User: What is the target, and where does the binder sit on it?

Target sequence: MRPRFSATLILLLGMMGNFGSLLEAKDAPTIIQGMQNLNEKTHVARQSLEGFDGSFIKGLLLARDLFETTKAAEASRKAFEDADPLSYDDVPDILENYHTVRKTIDDALKAVPAKVDSIDSMGVRMFATGLLRNFAADRTAYEKATKAKIPVENHTSIQGPIDSLANSFDDAISLFI

Starting minibinder, 73 residues: MEEIDLENPTEEQLERLAEAMENVGESPEDREILKSFGFTDEEIEELEKRKREKGGFKNAEDLFEVFWKFLRR

Computed backbone of the complex, before any changes:
């Protein structure tokens, strides 16, 4: 095995080998770290998208960065799913990070219109459309996990951002249909 | 062969990967490149089977779908 020992893999191995010591880890720091990592990977993917010029090699770089973003999104979603419902003391920091991540994803989606011609010239329109639809489904699962753990009285503050992001995905997908 | 950082491969390394995927089964050098990117023997055999059965990759979408599947493994 050629191990790429990422921080996530090392954490999982540690949890399996030292489960008792990890039982005292707080849910909120884990959730925030997952959101911050997702934000970072999304920013990298946006930079790759902005640099995409229709060349095959830059297409592979973009695909790799988008995949890393999906892994980060899955890890962030699992951090919410595995957590107990959040205490009121943790909510402000979590909401701040949530809004930051959502904005970064929205900014990345807004870079897509400038790349439609490059995607077409490369001949990958169907792949790009399918990928965007998969990302939209991943977003839906992410929002469900988030709402399950954030107190109900805070759901109004995130609903507008949720709706805005859904529209941004629809707009991006519509460029290719 | 130098260790490839899969989180930050160079453009040259990605070009060599794409070429090795298209030419799978043609040389030990191409197989070595695939292994350096983390392809297992089983995955390389699957690529060779695809080439025998389908003649390789029909277009860029085909190759990107295979690449995406490899990343998801």
């Amino acid at each position: 095995m050629r191990p790429r020992f990422s921080a996530t893999l090392i954490l999982l191995l540690g949890m399996m080998g030292n489960f008792g010591s990890l039982l005292e880890a707080k849910d909120a720091p884990t959730i925030i770290q997952g959101m911050q990592n997702l934000n970072e990977k999304t920013h990298v993917a946006r930079q790759s998208l902005e640099g995409f010029d229709g060349s095959f090699i830059k297409g592979l770089l973009l695909a790799r960065d988008l995949f890393e973003t999906t892994k980060a999104a899955e890890a962030s979603r699992k951090a919410f799913e595995d957590a107990d419902p959040l205490s009121y003391d943790d909510v402000p920091d979590i909401l701040e990070n949530y809004h930051t991540v959502r904005k970064t994803i929205d900014d990345a989606l807004k870079a897509v219109p400038a790349k439609v011609d490059s995607i077409d010239s490369m001949g990958v329109r169907m792949f790009a459309t399918g990928l965007l639809r998969n990302f939209a489904a991943d977003r839906t699962a992410y929002e469900k996990a988030t709402k399950a753990k954030i107190p109900v009285e805070n759901h109004t503050s995130i609903q507008g951002p949720i709706d805005s992001l859904a529209n941004s995905f629809d707009d991006a997908i519509s460029l290719f249909i | 062969m130098e260790e490839i950082d899969l989180e930050n491969p160079t453009e040259e390394q990605l070009e060599r990967l794409a070429e090795a995927m298209e030419n799978v089964g043609e040389s030990p050098e191409d197989r070595e490149i695939l292994k350096s990117f983390g392809f297992t023997d089983e995955e390389i055999e699957e690529l060779e089977k695809r080439k025998r059965e389908k003649g390789g990759f029909k277009n860029a979408e085909d190759l990107f779908e295979v690449f995406w599947k490899f990343l998801r493994r």

Expert: The target is a cell wall galactomannoprotein from Aspergillus. Its site is mostly helical and hydrophobic, formed chiefly by the stretches F56 to T70 and M122 to F135. The binder meets it with helix 4, helix 1 and the N-terminal loop. All structures and binding outcomes here are computed predictions, untested by experiment.

User: Does the binder replacement L71F hold the target more firmly than the starting design?

Expert: No, less firmly, by prediction. Binder L71, in helix 4, rests against target F67. Phenylalanine may be too bulky there, but the variant has no reliable pose to confirm this. The starting design remains the parent, meaning the best so far.

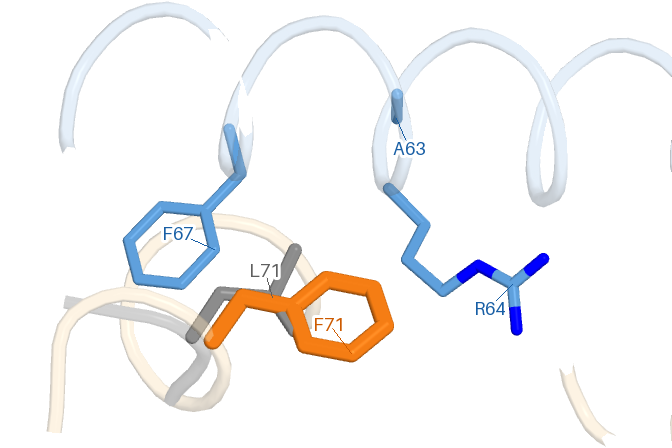
Binder L71F beside target A63, R64 and F67, with the old side chain gray, the new one orange and target residues blue. These views use one predicted model apiece and draw its polar contacts as dashes; the text follows the consensus of the predictions, so the two can differ.

User: Would E61W, W68V and R72V together compromise the binder's hold?

Expert: Yes, a looser hold is predicted. In the parent's helix 4, E61 hydrogen-bonds to the target backbone at R125, M126 and F127, W68 covers a hydrophobic patch including target L66, F127 and F135, and R72 touches target F67. The variant cannot be placed with confidence, and no single replacement can be blamed.

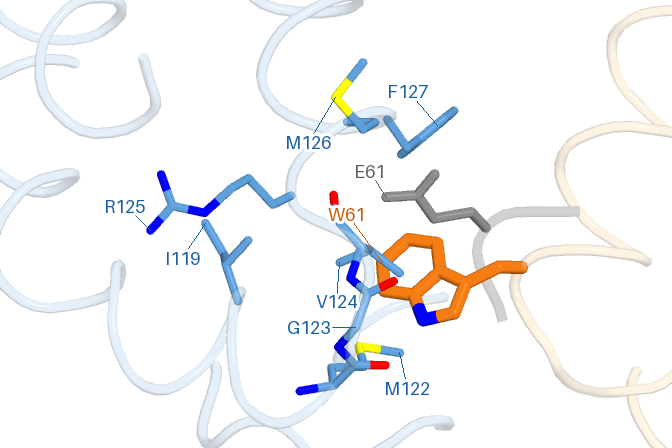
Binder E61W near target R125, M126 and F127, with the variant laid onto the parent's pose.

User: Would E11Q, F64D and F67R make it bind any differently?

Expert: Yes, more weakly in the model, with no dependable pose. Binder E11 in helix 1 touches target I57 and L61, while binder F64 and F67 in helix 4 both meet target L60 and A63. Putting charges against that nonpolar surface is a plausible cost, though the replacements are not separated.

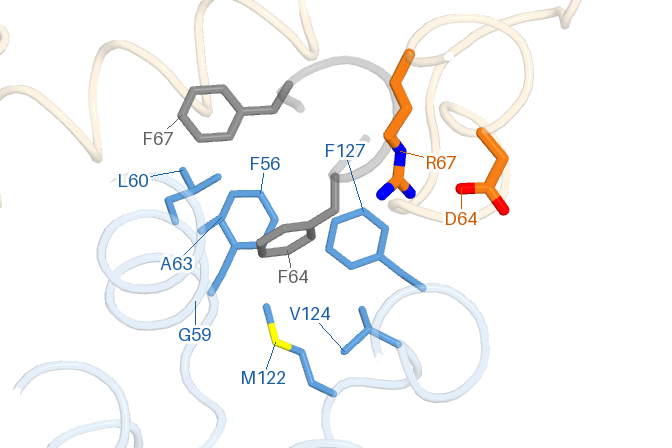
Binder F64D and F67R, overlaid on the parent's pose, near target F56, L60, A63 and F127.

User: I'm curious whether R72K leaves the target bound more firmly.

Expert: No, just as firmly, as predicted. Arginine and lysine both offer a long, partly aliphatic side chain, and both lie against target F67. The parent is unchanged.

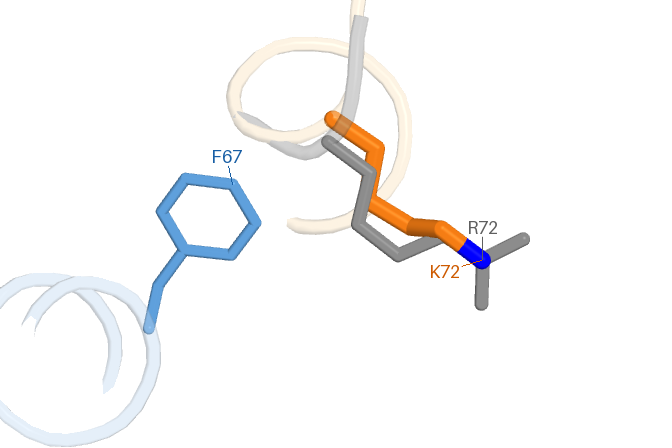
Binder R72K beside target F67.

User: Is K35H likely to loosen the hold?

Expert: Unlikely; the predicted hold stays about the same. Binder position 35, in helix 2, makes no lasting target contact with either side chain. The replacement is not kept.

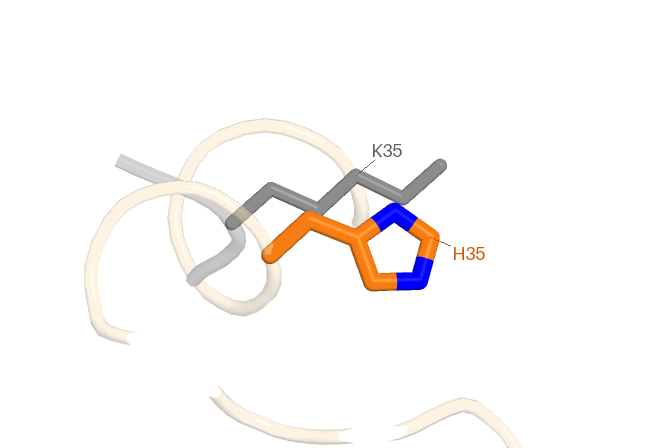
Binder K35H, with no target residue near enough to draw.

User: Would binding differ with I4W, L6Q and W68G?

Expert: Yes, it is expected to weaken. In the binder's loop, I4 has no regular target partner and L6 only grazes target R64. Glycine at binder position 68 removes the whole ring system and tends to destabilize helices, making it the natural suspect, but it is not isolated and the pose is uncertain.

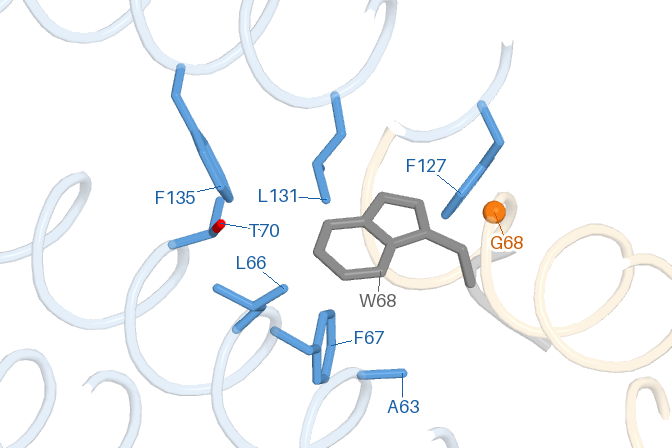
Binder W68G among target L66, F67, F127, L131 and F135.

User: Does W68L give a firmer grip than the parent's?

Expert: No, the computed grip is about equal. Of tryptophan's partners, leucine keeps only target F127. However, the pose shifts, and binder L14, A18 and M21 in helix 1 gain contacts with target R64, I57 and F56 respectively, which may compensate. The parent keeps W68.

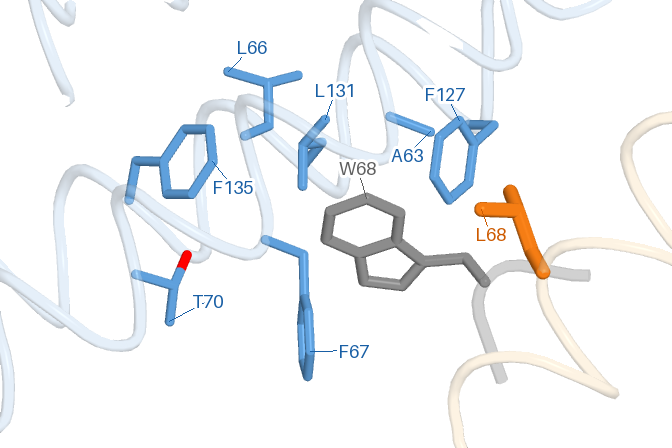
Binder W68L among target A63, L66, F127 and L131.

User: Would K35E, L63I and F64W compromise the hold?

Expert: Unlikely; the model leaves it about where it is. Binder E35 makes no stable contact, and I63 in helix 4 only brushes target F56, which leucine rests on. Binder W64 keeps all of phenylalanine's partners except target A63, suggesting that a larger aromatic ring fits. None is carried forward.

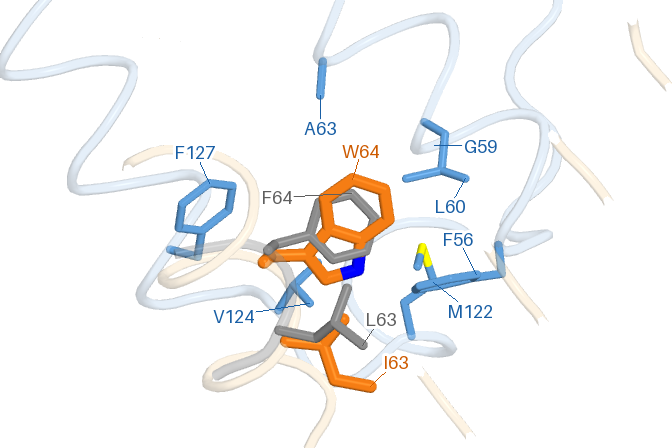
Binder F64W and L63I near target F56, L60, M122 and F127.

User: Would a variant with E3I, E61Q and W68F bind differently from the parent?

Expert: Yes, more weakly, by prediction. Binder E3 is a loop residue with no consistent target contact. Glutamine removes the charge that binder E61 presents to the target backbone, and phenylalanine offers less surface than W68. Either could matter, but no trustworthy pose emerges.

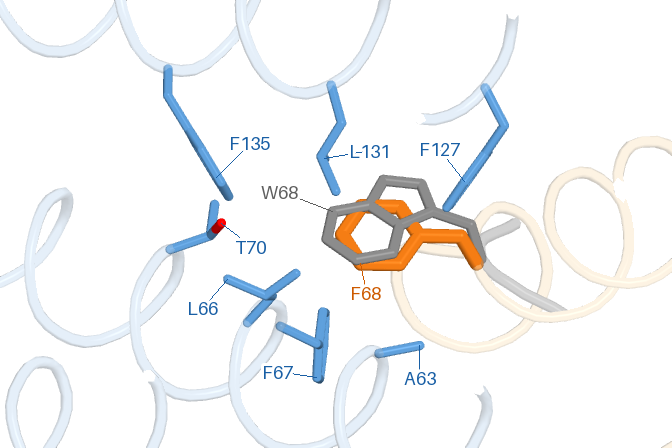
Binder W68F beside target L66, F67, F127 and F135.

User: Is the target held more firmly with F64Q alone?

Expert: No, less firmly in the prediction, which settles on no clear pose. Binder F64 nestles among target F56, G59, L60, A63, M122, V124 and F127. Polar glutamine probably suits this hydrophobic hollow poorly, consistent with the weaker aspartate variant and the tolerated tryptophan one.

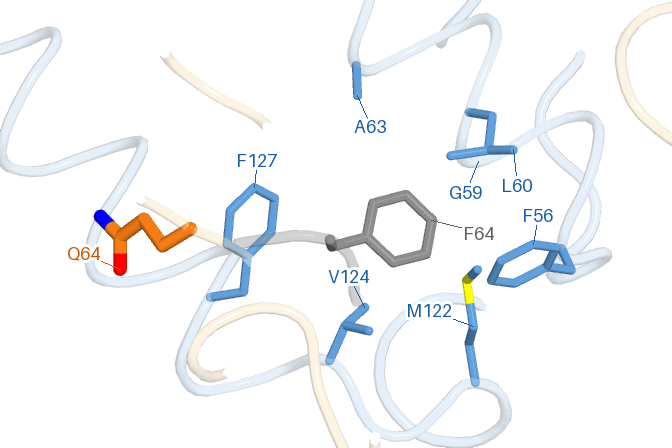
Binder F64Q, laid onto the parent's pose, among target F56, L60, M122, V124 and F127.

User: Would P9A, E43D and R72K weaken the hold?

Expert: Unlikely; it is predicted to tighten greatly, and this variant becomes the parent. In the binder's loop, P9 leans on target R64, whereas A9 forms a backbone hydrogen bond to it. Binder L6, L17 and M21 gain packing with target R64, L60 and F56 respectively, while binder E11 and L14 lose some.

Removing the rigid proline may let the loop and helix 1 settle differently. Binder D43 in helix 3 has no steady contact, and K72, still on target F67, is neutral alone. That points toward P9A, though no variant isolates it.

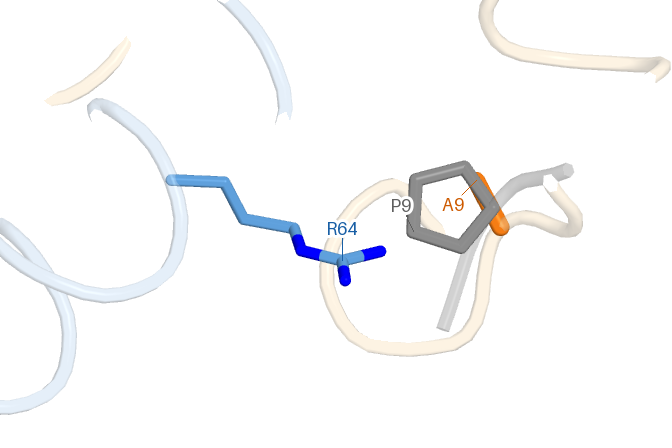
Binder P9A beside target R64.

User: Would A9I, E22A and L71F change how this new parent binds?

Expert: Yes, predicted binding is far weaker, with no reliable pose. In the parent, A9 hydrogen-bonds to target R64, E22 in helix 1 touches target F56, and L71 meets target F67. L71F alone is unfavorable in the starting design, so it may contribute, but each replacement's share is unknown.

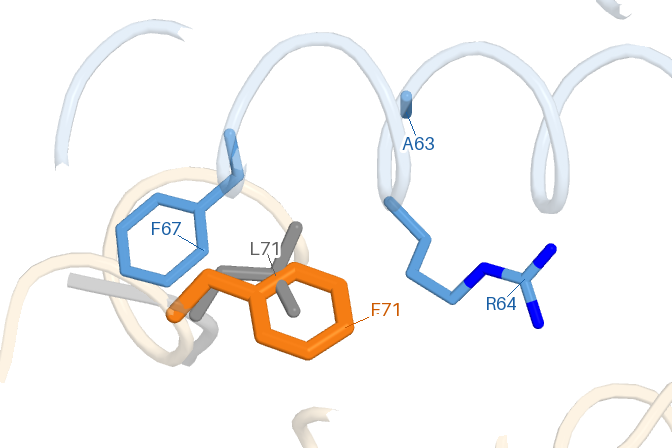
Binder L71F near target A63, R64 and F67.

User: I'm curious whether W68F by itself gives a firmer hold.

Expert: No, a far less firm one is predicted. Phenylalanine keeps target A63, F127 and L131 but misses L66, F67 and F135, and binder E61 loses its packing and hydrogen bond with target M126. Size alone cannot explain this, since leucine is tolerated in the starting design. That variant gains helix 1 contacts, whereas this one shows no such compensation.

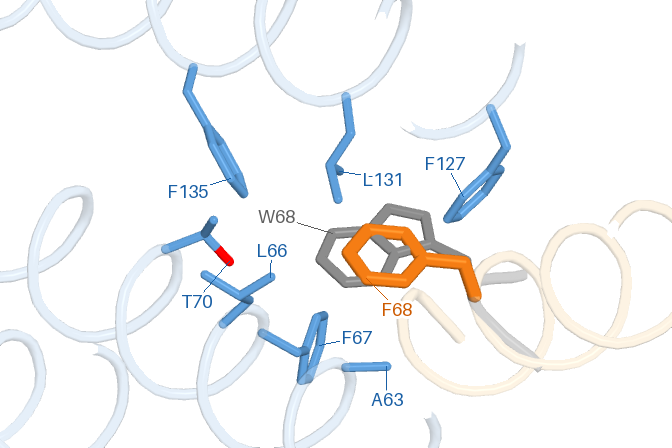
Binder W68F among target A63, L66, F67, F127, L131 and F135.

User: Is E22Y likely to compromise the grip?

Expert: Unlikely; the modelled grip is essentially unchanged. Tyrosine gives up glutamate's contact with target F56, while binder W68 picks up target T70. The lost contact seems dispensable, and the parent stays.

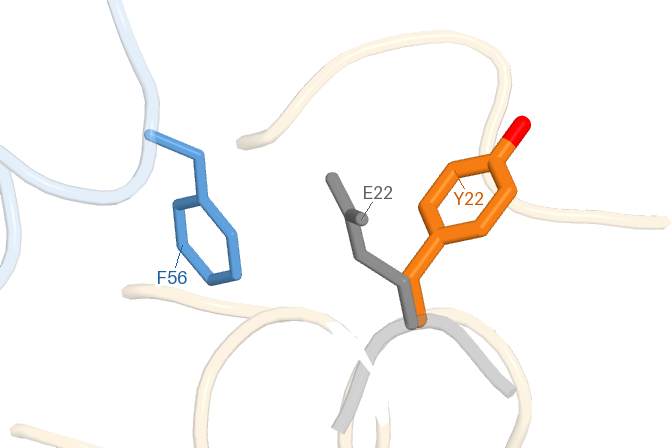
Binder E22Y near target F56.

User: Would E15W make any difference to binding?

Expert: Yes, it is predicted to be far weaker. Binder E15 in helix 1 touches target I57, and tryptophan reaches target F56 as well. But binder M21 and E22 lose target F56, and binder L17 loses target L60, while binder E11 and L14 regain their starting contacts. The bulky ring appears to undo the parent's helix 1 arrangement.

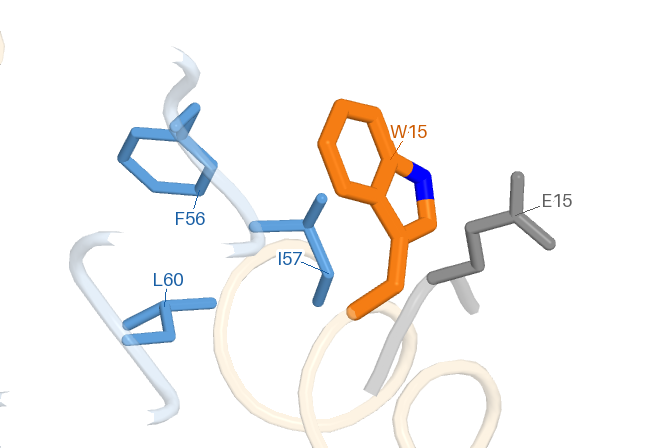
Binder E15W beside target F56, I57 and L60.

User: Does E61W alone leave the target more firmly bound?

Expert: No, less firmly, as computed. Binder E61 lies against target V124, M126 and F127 and hydrogen-bonds to the backbone of M126 and F127. Tryptophan retains only the packing with target M126. A carboxylate can accept hydrogen bonds from backbone amides and an indole cannot, which probably outweighs the packing gained elsewhere.

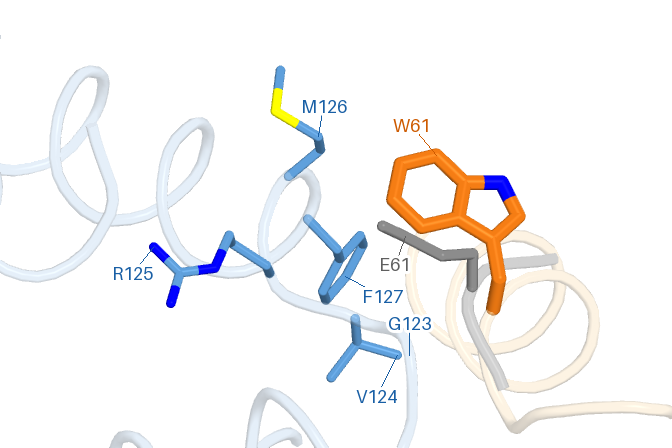
Binder E61W near target V124, R125, M126 and F127.

User: Would A60Y loosen the binder's hold?

Expert: Unlikely; a tighter hold is predicted, making this variant the parent. Binder A60 in helix 4 shares a backbone-to-backbone hydrogen bond with target M122. Tyrosine preserves it and adds packing against target F56 and M122, and binder W68 gains target T70. The ring probably covers nonpolar surface beyond alanine's reach.

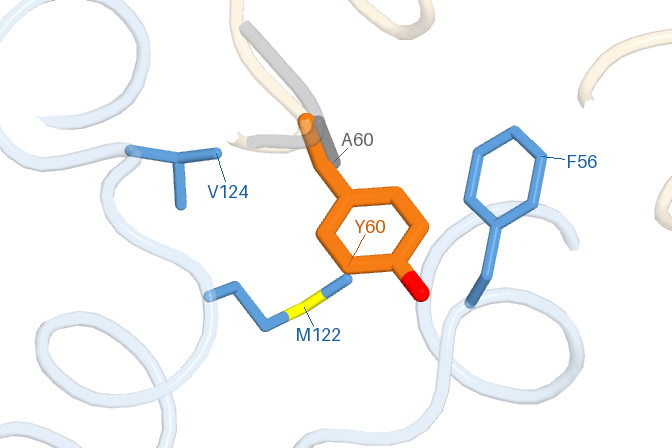
Binder A60Y beside target F56, M122 and V124.

User: Would K72M bind any differently from the parent?

Expert: No, essentially no differently in the model. Methionine rests on target F67 as lysine does, so the positive charge seems unnecessary. Binder E61 loses its hydrogen bond to target M126 without evident cost. The parent keeps K72.

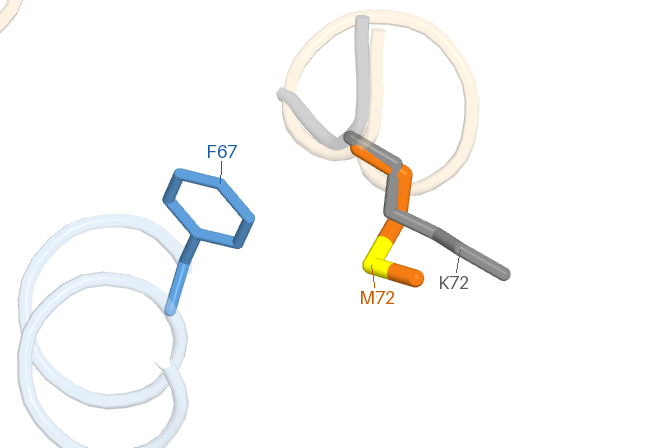
Binder K72M beside target F67.

User: Which design is best overall?

Expert: The one carrying P9A, E43D, A60Y and R72K. It is predicted to bind far better than the start, with a confidently modelled interface.

Final sequence: MEEIDLENATEEQLERLAEAMENVGESPEDREILKSFGFTDEDIEELEKRKREKGGFKNYEDLFEVFWKFLKR

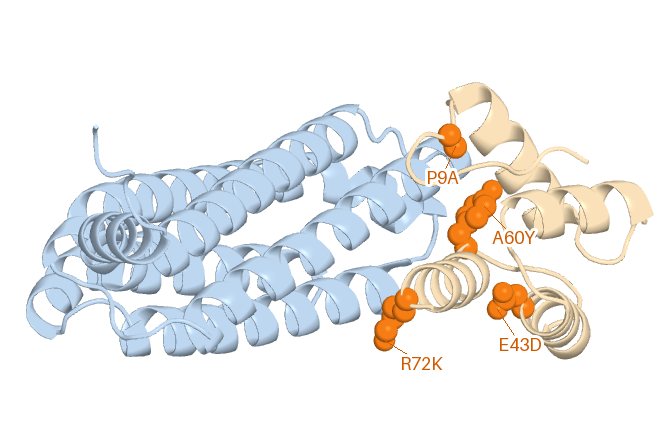
The final complex, with the target pale blue, the binder pale orange and side chains that differ from the start as orange spheres.

User: What does this target want from a binder?

Expert: The predictions favor an aromatic face on binder helix 4: F64 in the hollow around target F56, L60 and F127, W68 reaching target L66 and F135, and Y60 covering target F56 and M122. Beside these, they favor glutamate at binder position 61 to meet the target backbone, and leucine over phenylalanine at 71. Binder position 72 accepts arginine, lysine or methionine.

They also favor a loop whose backbone hydrogen-bonds to target R64, as with binder A9, and a helix 1 that lays L17 and M21 on target L60 and F56. They argue against polar residues at binder position 64, tryptophan at 15 or 61, and shrinking W68 without compensating contacts. Added bulk looks most useful where it reaches new surface and leaves existing contacts in place.